# A nanobody against a STAS domain-containing protein

The surface this nanobody covers on its target, a STAS domain-containing protein, is a beta strand and the helix beside it. The strand offers backbone hydrogen bonds, while side chains from both form a largely hydrophobic patch with polar borders.

The target sequence is: MTKVHSEHVDIVVSGTIKTIANAQTIKEAIRKTHEQHPDTIINLIIKDSFIITSSVIGYVIKSIEMDKIALHVNVGSEELYEMLEDMNLIDVMNVRKAYRCAKA

The starting nanobody is: QVQLQESGGGLVQAGGSLRLSCAASGRIFSNFPSGWYRQAPGKEREFVATINFFGTIKYADSVKGRFTISRDNAKNTVYLQMNSLKPEDTAVYYCAANSSISLGWGEDPDDFHYWGQGTQVTVSS

Here is the predicted structure of the unmutated complex.
Amino acid sequence: MTKVHSEHVDIVVSGTIKTIANAQTIKEAIRKTHEQHPDTIINLIIKDSFIITSSVIGYVIKSIEMDKIALHVNVGSEELYEMLEDMNLIDVMNVRKAYRCAKA
Amino acid sequence: QVQLQESGGGLVQAGGSLRLSCAASGRIFSNFPSGWYRQAPGKEREFVATINFFGTIKYADSVKGRFTISRDNAKNTVYLQMNSLKPEDTAVYYCAANSSISLGWGEDPDDFHYWGQGTQVTVSS
Repeated sequence: MTKVHSEHVDIVVSGTIKTIANAQTIKEAIRKTHEQHPDTIINLIIKDSFIITSSVIGYVIKSIEMDKIALHVNVGSEELYEMLEDMNLIDVMNVRKAYRCAKA
Repeated sequence: QVQLQESGGGLVQAGGSLRLSCAASGRIFSNFPSGWYRQAPGKEREFVATINFFGTIKYADSVKGRFTISRDNAKNTVYLQMNSLKPEDTAVYYCAANSSISLGWGEDPDDFHYWGQGTQVTVSS
């Protein structure tokens, strides 16, 4: 199905999300992208991290629920996906099973 | 969706300088990853310089110390200042960029999705 919304920006994260600096970089990338392109869908693509910090989780949820940012999360690691599923975060974080084999 | 336009190429004598510009248009964000590549006739395209989202810069050994990459985010423009030019620098210079933000914690090269059409640089002796 062709989506008419049409435009998206991919934020592709490689490597392990574990430090304060990693988290701040992800948050800033989301914030700056939304400021410049407020009507654009943002796809946060976590290619290979098997973990994620609670601050990134919280920021994603706030972005979706409070700030109404059109933000989706794609997870490449099965381990990370299962962790988010076990925490009941799949729906609230807009985690896509967008067939994580696909490139953006 | 993103277009890149190079300018600033031309003919210059050995030892001279040129500044290349690459203006990005379309939906592109601040700090976009970008770089410069070059291709001489009969040779493969070769890496010249890159700058990533974090501002980390890499140069090919052959240009280190002579070339400087920089970025003006307000103008969505990337520059290549080329000093002490040699005949061996003669090539078509290509700008490359991504509209994806790569947040890697390493220095592995990114595949660039967008490329300009190139600008000729000719260095005469």

Residues are numbered sequentially along each chain, without an antibody scheme. At the start, the binder's CDR3 loop lies along the strand, making contact through Ser100, Ile101, Leu103 and Trp105. In CDR1, Arg27 forms a salt bridge with target Glu7 and Phe29 meets target Val9, while Phe54 in CDR2 touches target Thr25.

All structures here, and all judgments of whether binding rises, falls or holds, are computed rather than measured. Each candidate is made from the running best, initially the starting design.

1. Carrying threonine in place of Trp105, the binder is predicted to bind less well than the running best. The tryptophan rests against target Gly15, Thr16, Asn22 and Thr25 and hydrogen bonds to the Thr16 backbone. The candidate has no reliable pose, but threonine is probably too small to cover that surface. Trp105 stays.

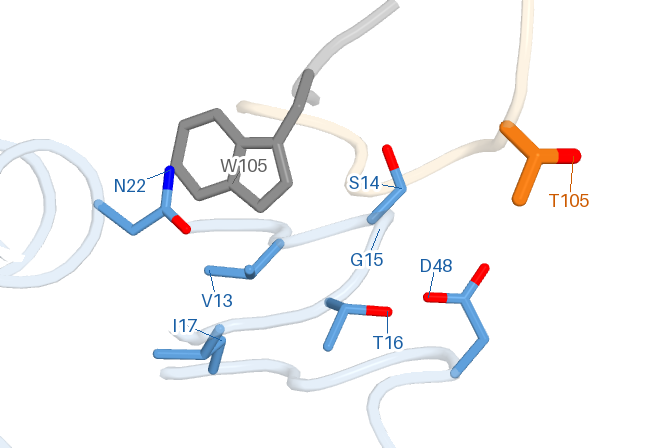
Threonine (orange) in place of Trp105 (gray), overlaid on the earlier pose, with target residues including Gly15, Thr16 and Asn22 in blue. Each close-up shows one of several predicted models, with close polar atoms joined by dashes; the text counts only contacts that most of the models share.

2. With serine in place of Phe29 and aspartate in place of Gly106, predicted affinity stands far below that of the running best. Serine removes the ring that meets target Val9, whereas Gly106 has no steady contact to lose. The missing ring is a plausible cause, but the pose is uncertain and the two effects cannot be separated here. The pair is dropped.

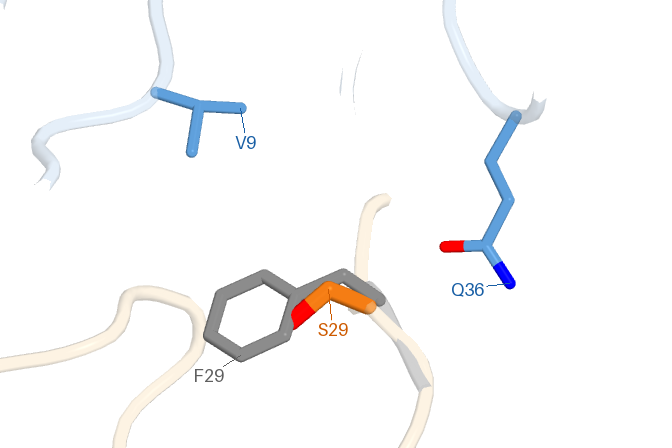
Serine in place of Phe29, overlaid on the earlier pose near target Val9 and Gln36.

3. Here histidine in place of Phe29 and leucine in place of Ile101 are examined. Modelled binding is greatly diminished. Ile101 lies against target Ile11 and forms backbone hydrogen bonds with Asp10 and Val12. Leucine changes the side chain's branching there, while histidine makes the ring by target Val9 more polar. Either could hurt, no dependable pose emerges, and neither is kept.

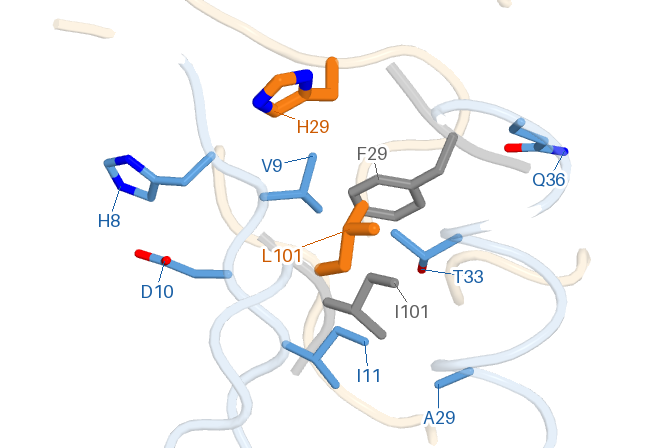
Histidine in place of Phe29 and leucine in place of Ile101, with target Val9, Asp10 and Ile11.

4. Carrying histidine in place of Leu103, the binder is expected to bind far more weakly than the running best. Leu103 bridges the target's strand (Ile11, Val13) and helix (Thr25, Ile26, Ala29), and its backbone pairs with Val12. The candidate cannot be placed with confidence, but a polar ring likely suits this greasy groove poorly. Leucine remains.

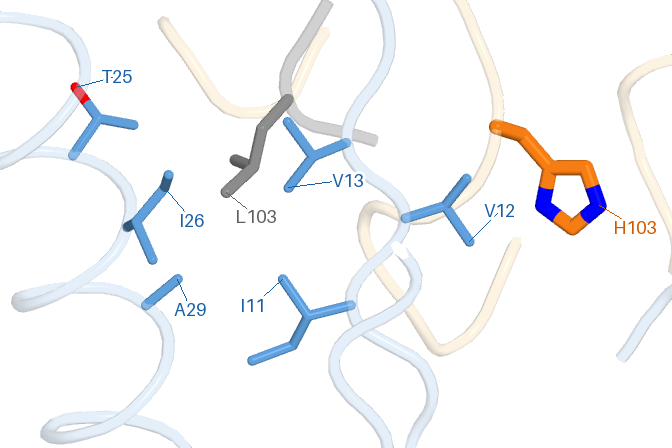
Histidine in place of Leu103, overlaid on the earlier pose among target Ile11, Val13, Thr25 and Ile26.

5. With leucine in place of Trp105, computed affinity stands below that of the running best. Leucine is hydrophobic but lacks the broad face that tryptophan presents to target Gly15, Thr16 and Asn22. Its own placement is unresolved, though the result suggests that hydrophobicity alone is insufficient here. The mutation is set aside.

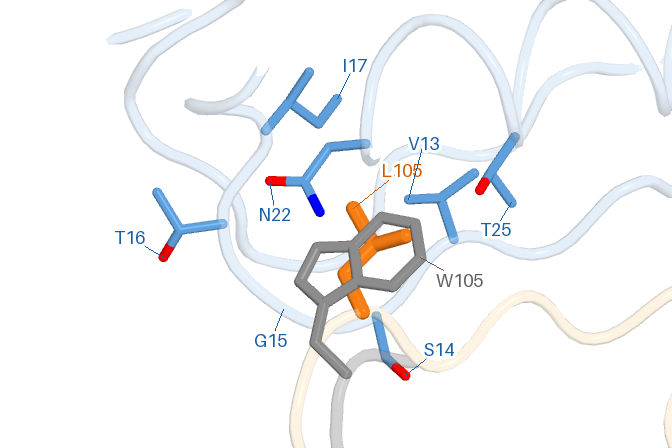
Leucine in place of Trp105, with target Gly15, Thr16, Asn22 and Thr25.

6. Here phenylalanine in place of Trp105 and arginine in place of Pro109 are examined. Predicted binding is enhanced. Phe105 gives up tryptophan's contacts with target Thr16, keeps Gly15, Asn22 and Thr25, and reaches the hydrophobic Val13, Ile17 and Ile26. Its backbone also pairs with target Ser14, and binder Ser30 gains a backbone hydrogen bond to target His37. Position 109 makes no steady contact before or after, so a better-seated ring is the likelier explanation, though it is not isolated. Both mutations enter the running best.

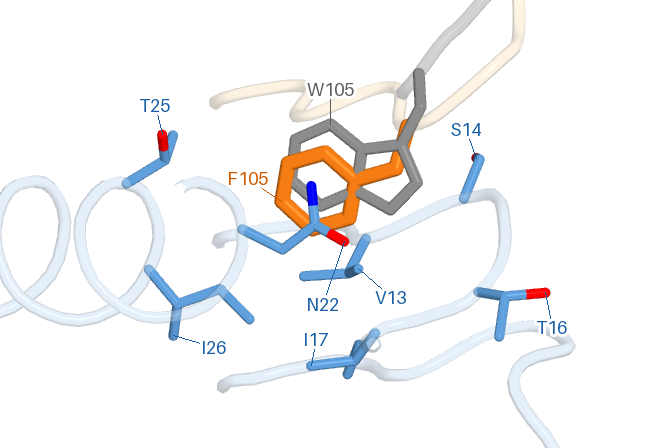
Phenylalanine in place of Trp105, with target Val13, Ser14, Ile17 and Ile26.

7. Carrying serine in place of Phe54 and valine in place of Leu103, the binder is severely impaired in modelled binding relative to the running best. Phe54 covers Thr25, Glu28 and Ala29 on the target helix, and Leu103 sits between helix and strand. Both replacements are smaller and may leave gaps, but there is no trustworthy pose, and their shares of the loss are unknown. Both are discarded.

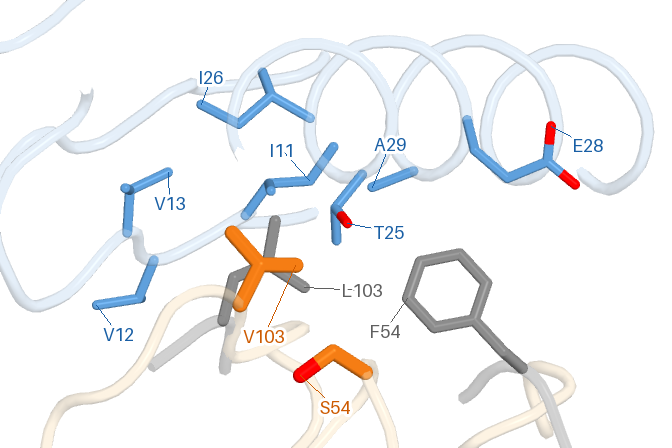
Serine in place of Phe54 and valine in place of Leu103, with target Ile11, Val13, Thr25 and Glu28.

8. With tyrosine in place of Phe105, expected affinity stands far below that of the running best. The only addition is a hydroxyl, on a ring that sits among target Val13, Ile17 and Ile26. The pose is unsettled, but that pocket may offer the hydroxyl neither room nor a hydrogen bond partner. Phe105 is retained.

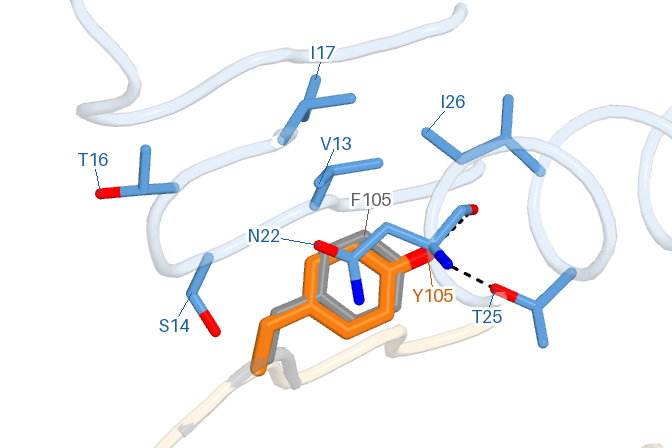
Tyrosine in place of Phe105, with target Val13, Ile17, Asn22 and Ile26.

9. Here leucine in place of Ile101 is examined alone. Computed binding is sharply diminished. In the running best, Ile101 fits against target Val9 and Ile11 while its backbone pairs with the strand. Isoleucine branches close to the backbone and favors an extended chain, so leucine may disturb both fit and pairing, although no reliable pose confirms this. Isoleucine stays.

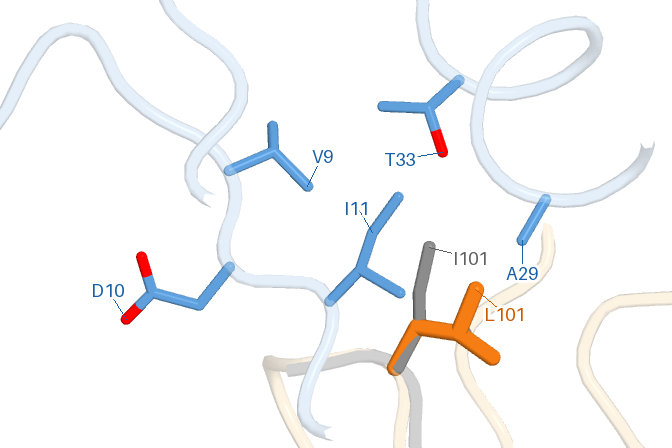
Leucine in place of Ile101, with target Val9, Asp10 and Ile11.

10. Carrying arginine in place of Gly104, the binder is predicted to bind better than the running best. Glycine and arginine alike only graze target Ser14, so the contacts do not explain the gain. One possibility is that replacing a flexible glycine steadies CDR3 between Leu103 and Phe105. Arg104 is carried forward.

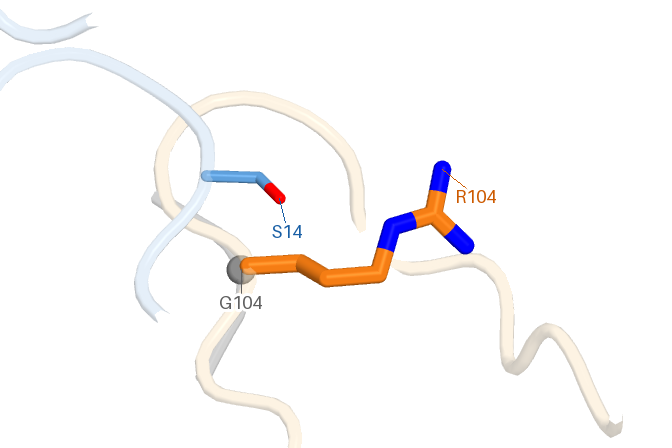
Arginine in place of Gly104, beside target Ser14.

11. With lysine in place of Asn31 and glutamine in place of Ser100, modelled affinity stands far below that of the running best. Asn31 in CDR1 only brushes target Lys32 and Gln36, and lysine there brings a second positive charge close to Lys32. Gln100 keeps serine's contact with target Asp10 and adds Val12. Elsewhere, binder Phe29 gains target His8, and binder Ile101 loses target Val9. Charge repulsion is a reasonable suspect, though it is not tested alone. The candidate is dropped.

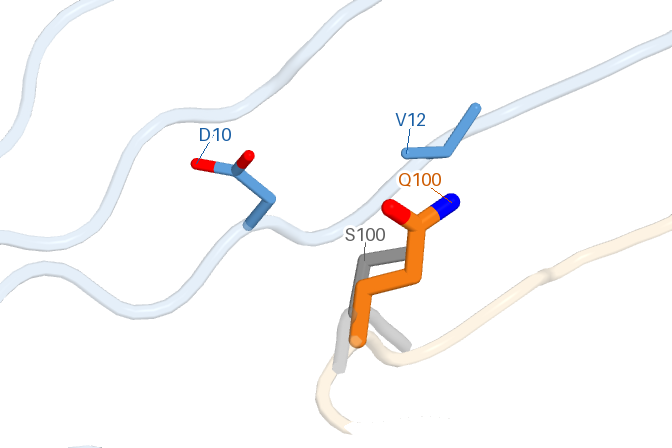
Glutamine in place of Ser100, with target Asp10 and Val12.

12. Here serine in place of Phe29 is examined alone. Predicted binding is greatly diminished. Phe29 lies against target Val9 and His37, whereas serine makes no lasting contact. Binder Phe53 also loses target Thr33, although binder Leu103 gains Ala29. The ring appears to anchor CDR1 at this end of the site, and it is kept.

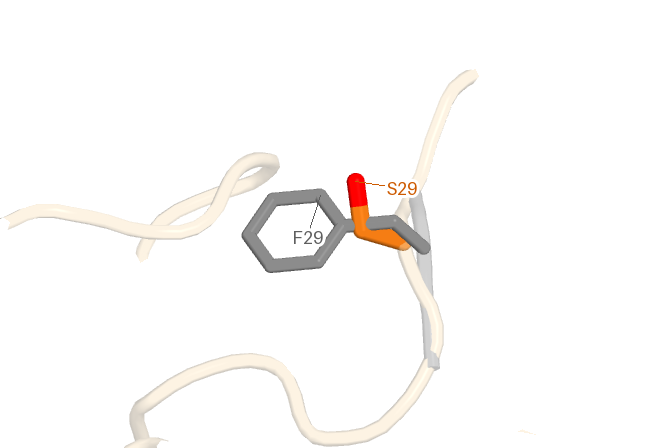
Serine in place of Phe29, with the earlier binder overlaid on the new pose and no target residue near enough to draw.

13. Carrying glutamine in place of Ser100 and proline in place of Ser102, the binder improves on the running best in computed binding. Where Ser100 simply touches target Asp10, Gln100 hydrogen bonds to it and also reaches Val12. Position 102 only skims target Val12 as either residue, though proline may stiffen the loop. Binder Leu103 also gains target Ala29. Neither mutation can claim sole credit, and both are kept. Since glutamine is accommodated here, Lys31 looks the likelier culprit in candidate 11.

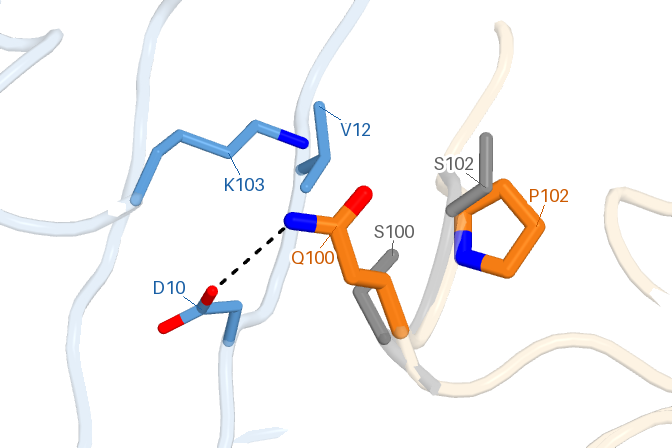
Glutamine in place of Ser100 and proline in place of Ser102, with target Asp10 and Val12.

14. With glycine in place of Ile101, predicted affinity stands far below that of the running best. Glycine removes the side chain that meets target Val9 and Ile11, and probably loosens the backbone that pairs with Asp10 and Val12. No convincing bound arrangement emerges, and Ile101 remains.

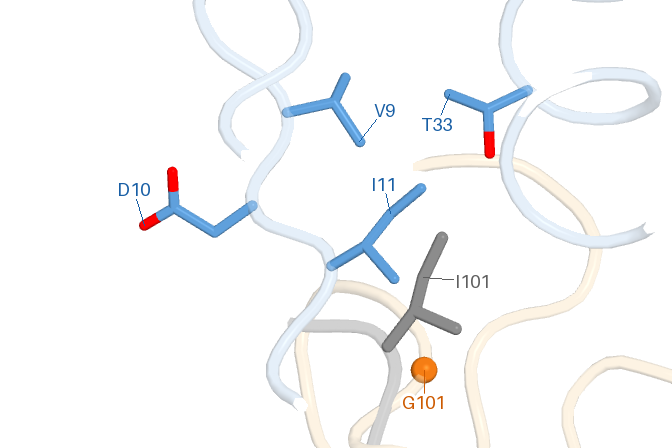
Glycine in place of Ile101, with target Val9, Asp10 and Ile11.

15. Here isoleucine in place of Ser30 is examined. Modelled binding is essentially unaffected. Ser30 touches target Gln36 and makes a backbone hydrogen bond to His37. Isoleucine makes both kinds of contact with both residues, and binder Asn31 gains a hydrogen bond to Gln36. The extra contacts bring no clear benefit, perhaps because water competes for this polar rim. The running best keeps Ser30.

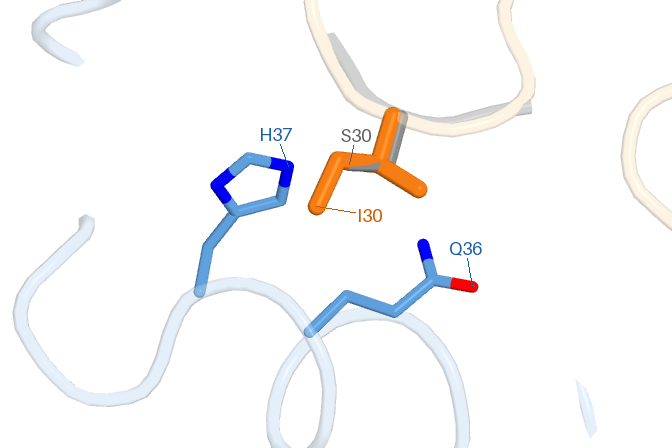
Isoleucine in place of Ser30, with target Gln36 and His37.

16. Carrying serine in place of Phe29 and proline in place of Ile101, the binder is expected to bind far less well than the running best. Serine removes the ring against target Val9 and His37, a change already costly alone. Proline lacks a backbone amide hydrogen and may also disrupt pairing with the target strand, but the pose is uncertain and its share is unknown. Neither is adopted.

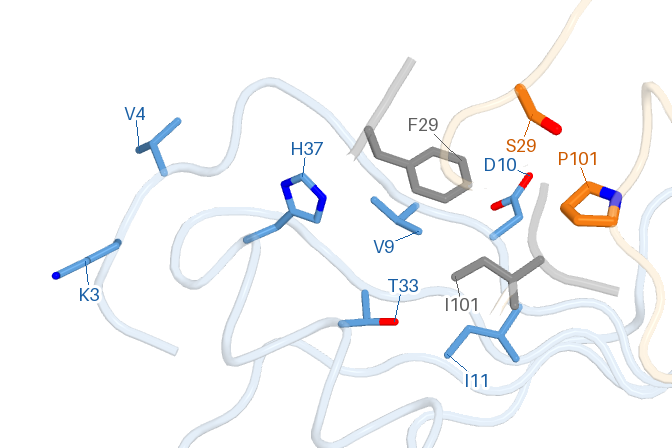
Serine in place of Phe29 and proline in place of Ile101, with target Val9, Asp10, Ile11 and His37.

17. With glutamine in place of Ser30 and serine in place of Phe105, computed affinity stands far below that of the running best. Ser30 sits by target Gln36 and His37 and has tolerated one replacement, while Phe105 occupies the pocket at target Val13, Ile17 and Ile26. Emptying that pocket is the likelier cause, though the mutations come together and yield no dependable pose. Both are dropped.

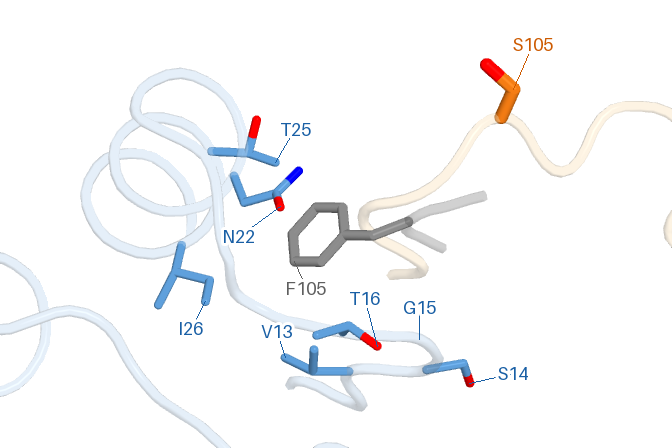
Serine in place of Phe105, overlaid on the earlier pose near target Val13, Asn22 and Ile26.

18. Here aspartate in place of Gly106 is examined alone. Predicted binding is enhanced. Glycine has no steady contact, whereas aspartate rests against target Gly15. It also approaches the like-charged target Asp48, so the new contact or a less flexible loop presumably outweighs any repulsion. This points to Ser29 as the problem in candidate 2, although the surrounding sequence differs. Asp106 is kept.

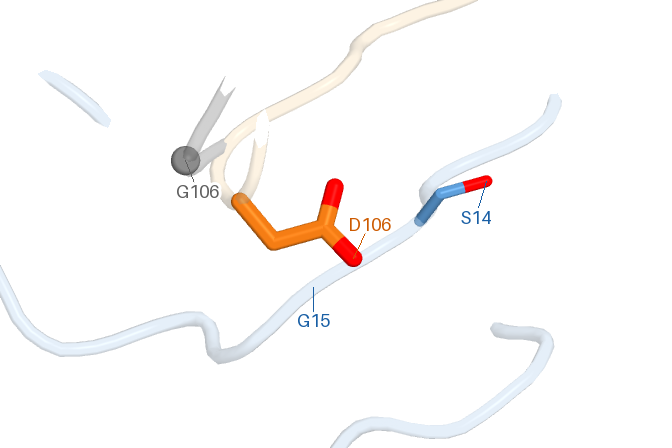
Aspartate in place of Gly106, with target Ser14 and Gly15.

Candidate 18 is the best design overall, with a confidently modelled interface and far better predicted binding than the start. Its mutations all lie in CDR3: Gln100, Pro102, Arg104, Phe105, Asp106 and Arg109.

Its sequence is: QVQLQESGGGLVQAGGSLRLSCAASGRIFSNFPSGWYRQAPGKEREFVATINFFGTIKYADSVKGRFTISRDNAKNTVYLQMNSLKPEDTAVYYCAANSQIPLRFDEDRDDFHYWGQGTQVTVSS

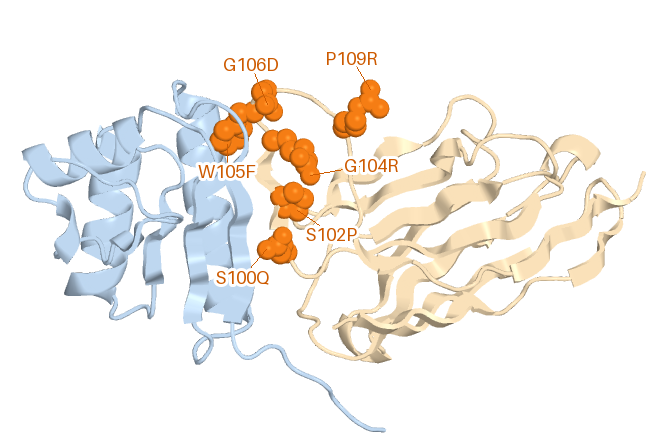
The whole final complex, with the target pale blue, the binder pale orange and side chains that differ from the start as orange spheres.

The predictions favor a binder whose CDR3 pairs its backbone with the target strand at Asp10, Val12 and Ser14 and sets closely fitting hydrophobic side chains beside it. That means beta-branched isoleucine at binder position 101, leucine at 103 between strand and helix, and phenylalanine at 105 against target Val13, Ile17 and Ile26. Binder Phe29 supplies another anchor at target Val9 and His37, while binder Phe53 and Phe54 cover the helix.

The binder positions around the CDR3 anchors leave more room for change. The predictions favor arginine at 104 and aspartate at 106 over glycine, and glutamine at 100 together with proline at 102, possibly in part because they steady the loop. They argue against shrinking the anchors or making them polar, against even near matches such as leucine at 101 or tyrosine at 105, and, more tentatively, against a positive charge at binder position 31 beside target Lys32.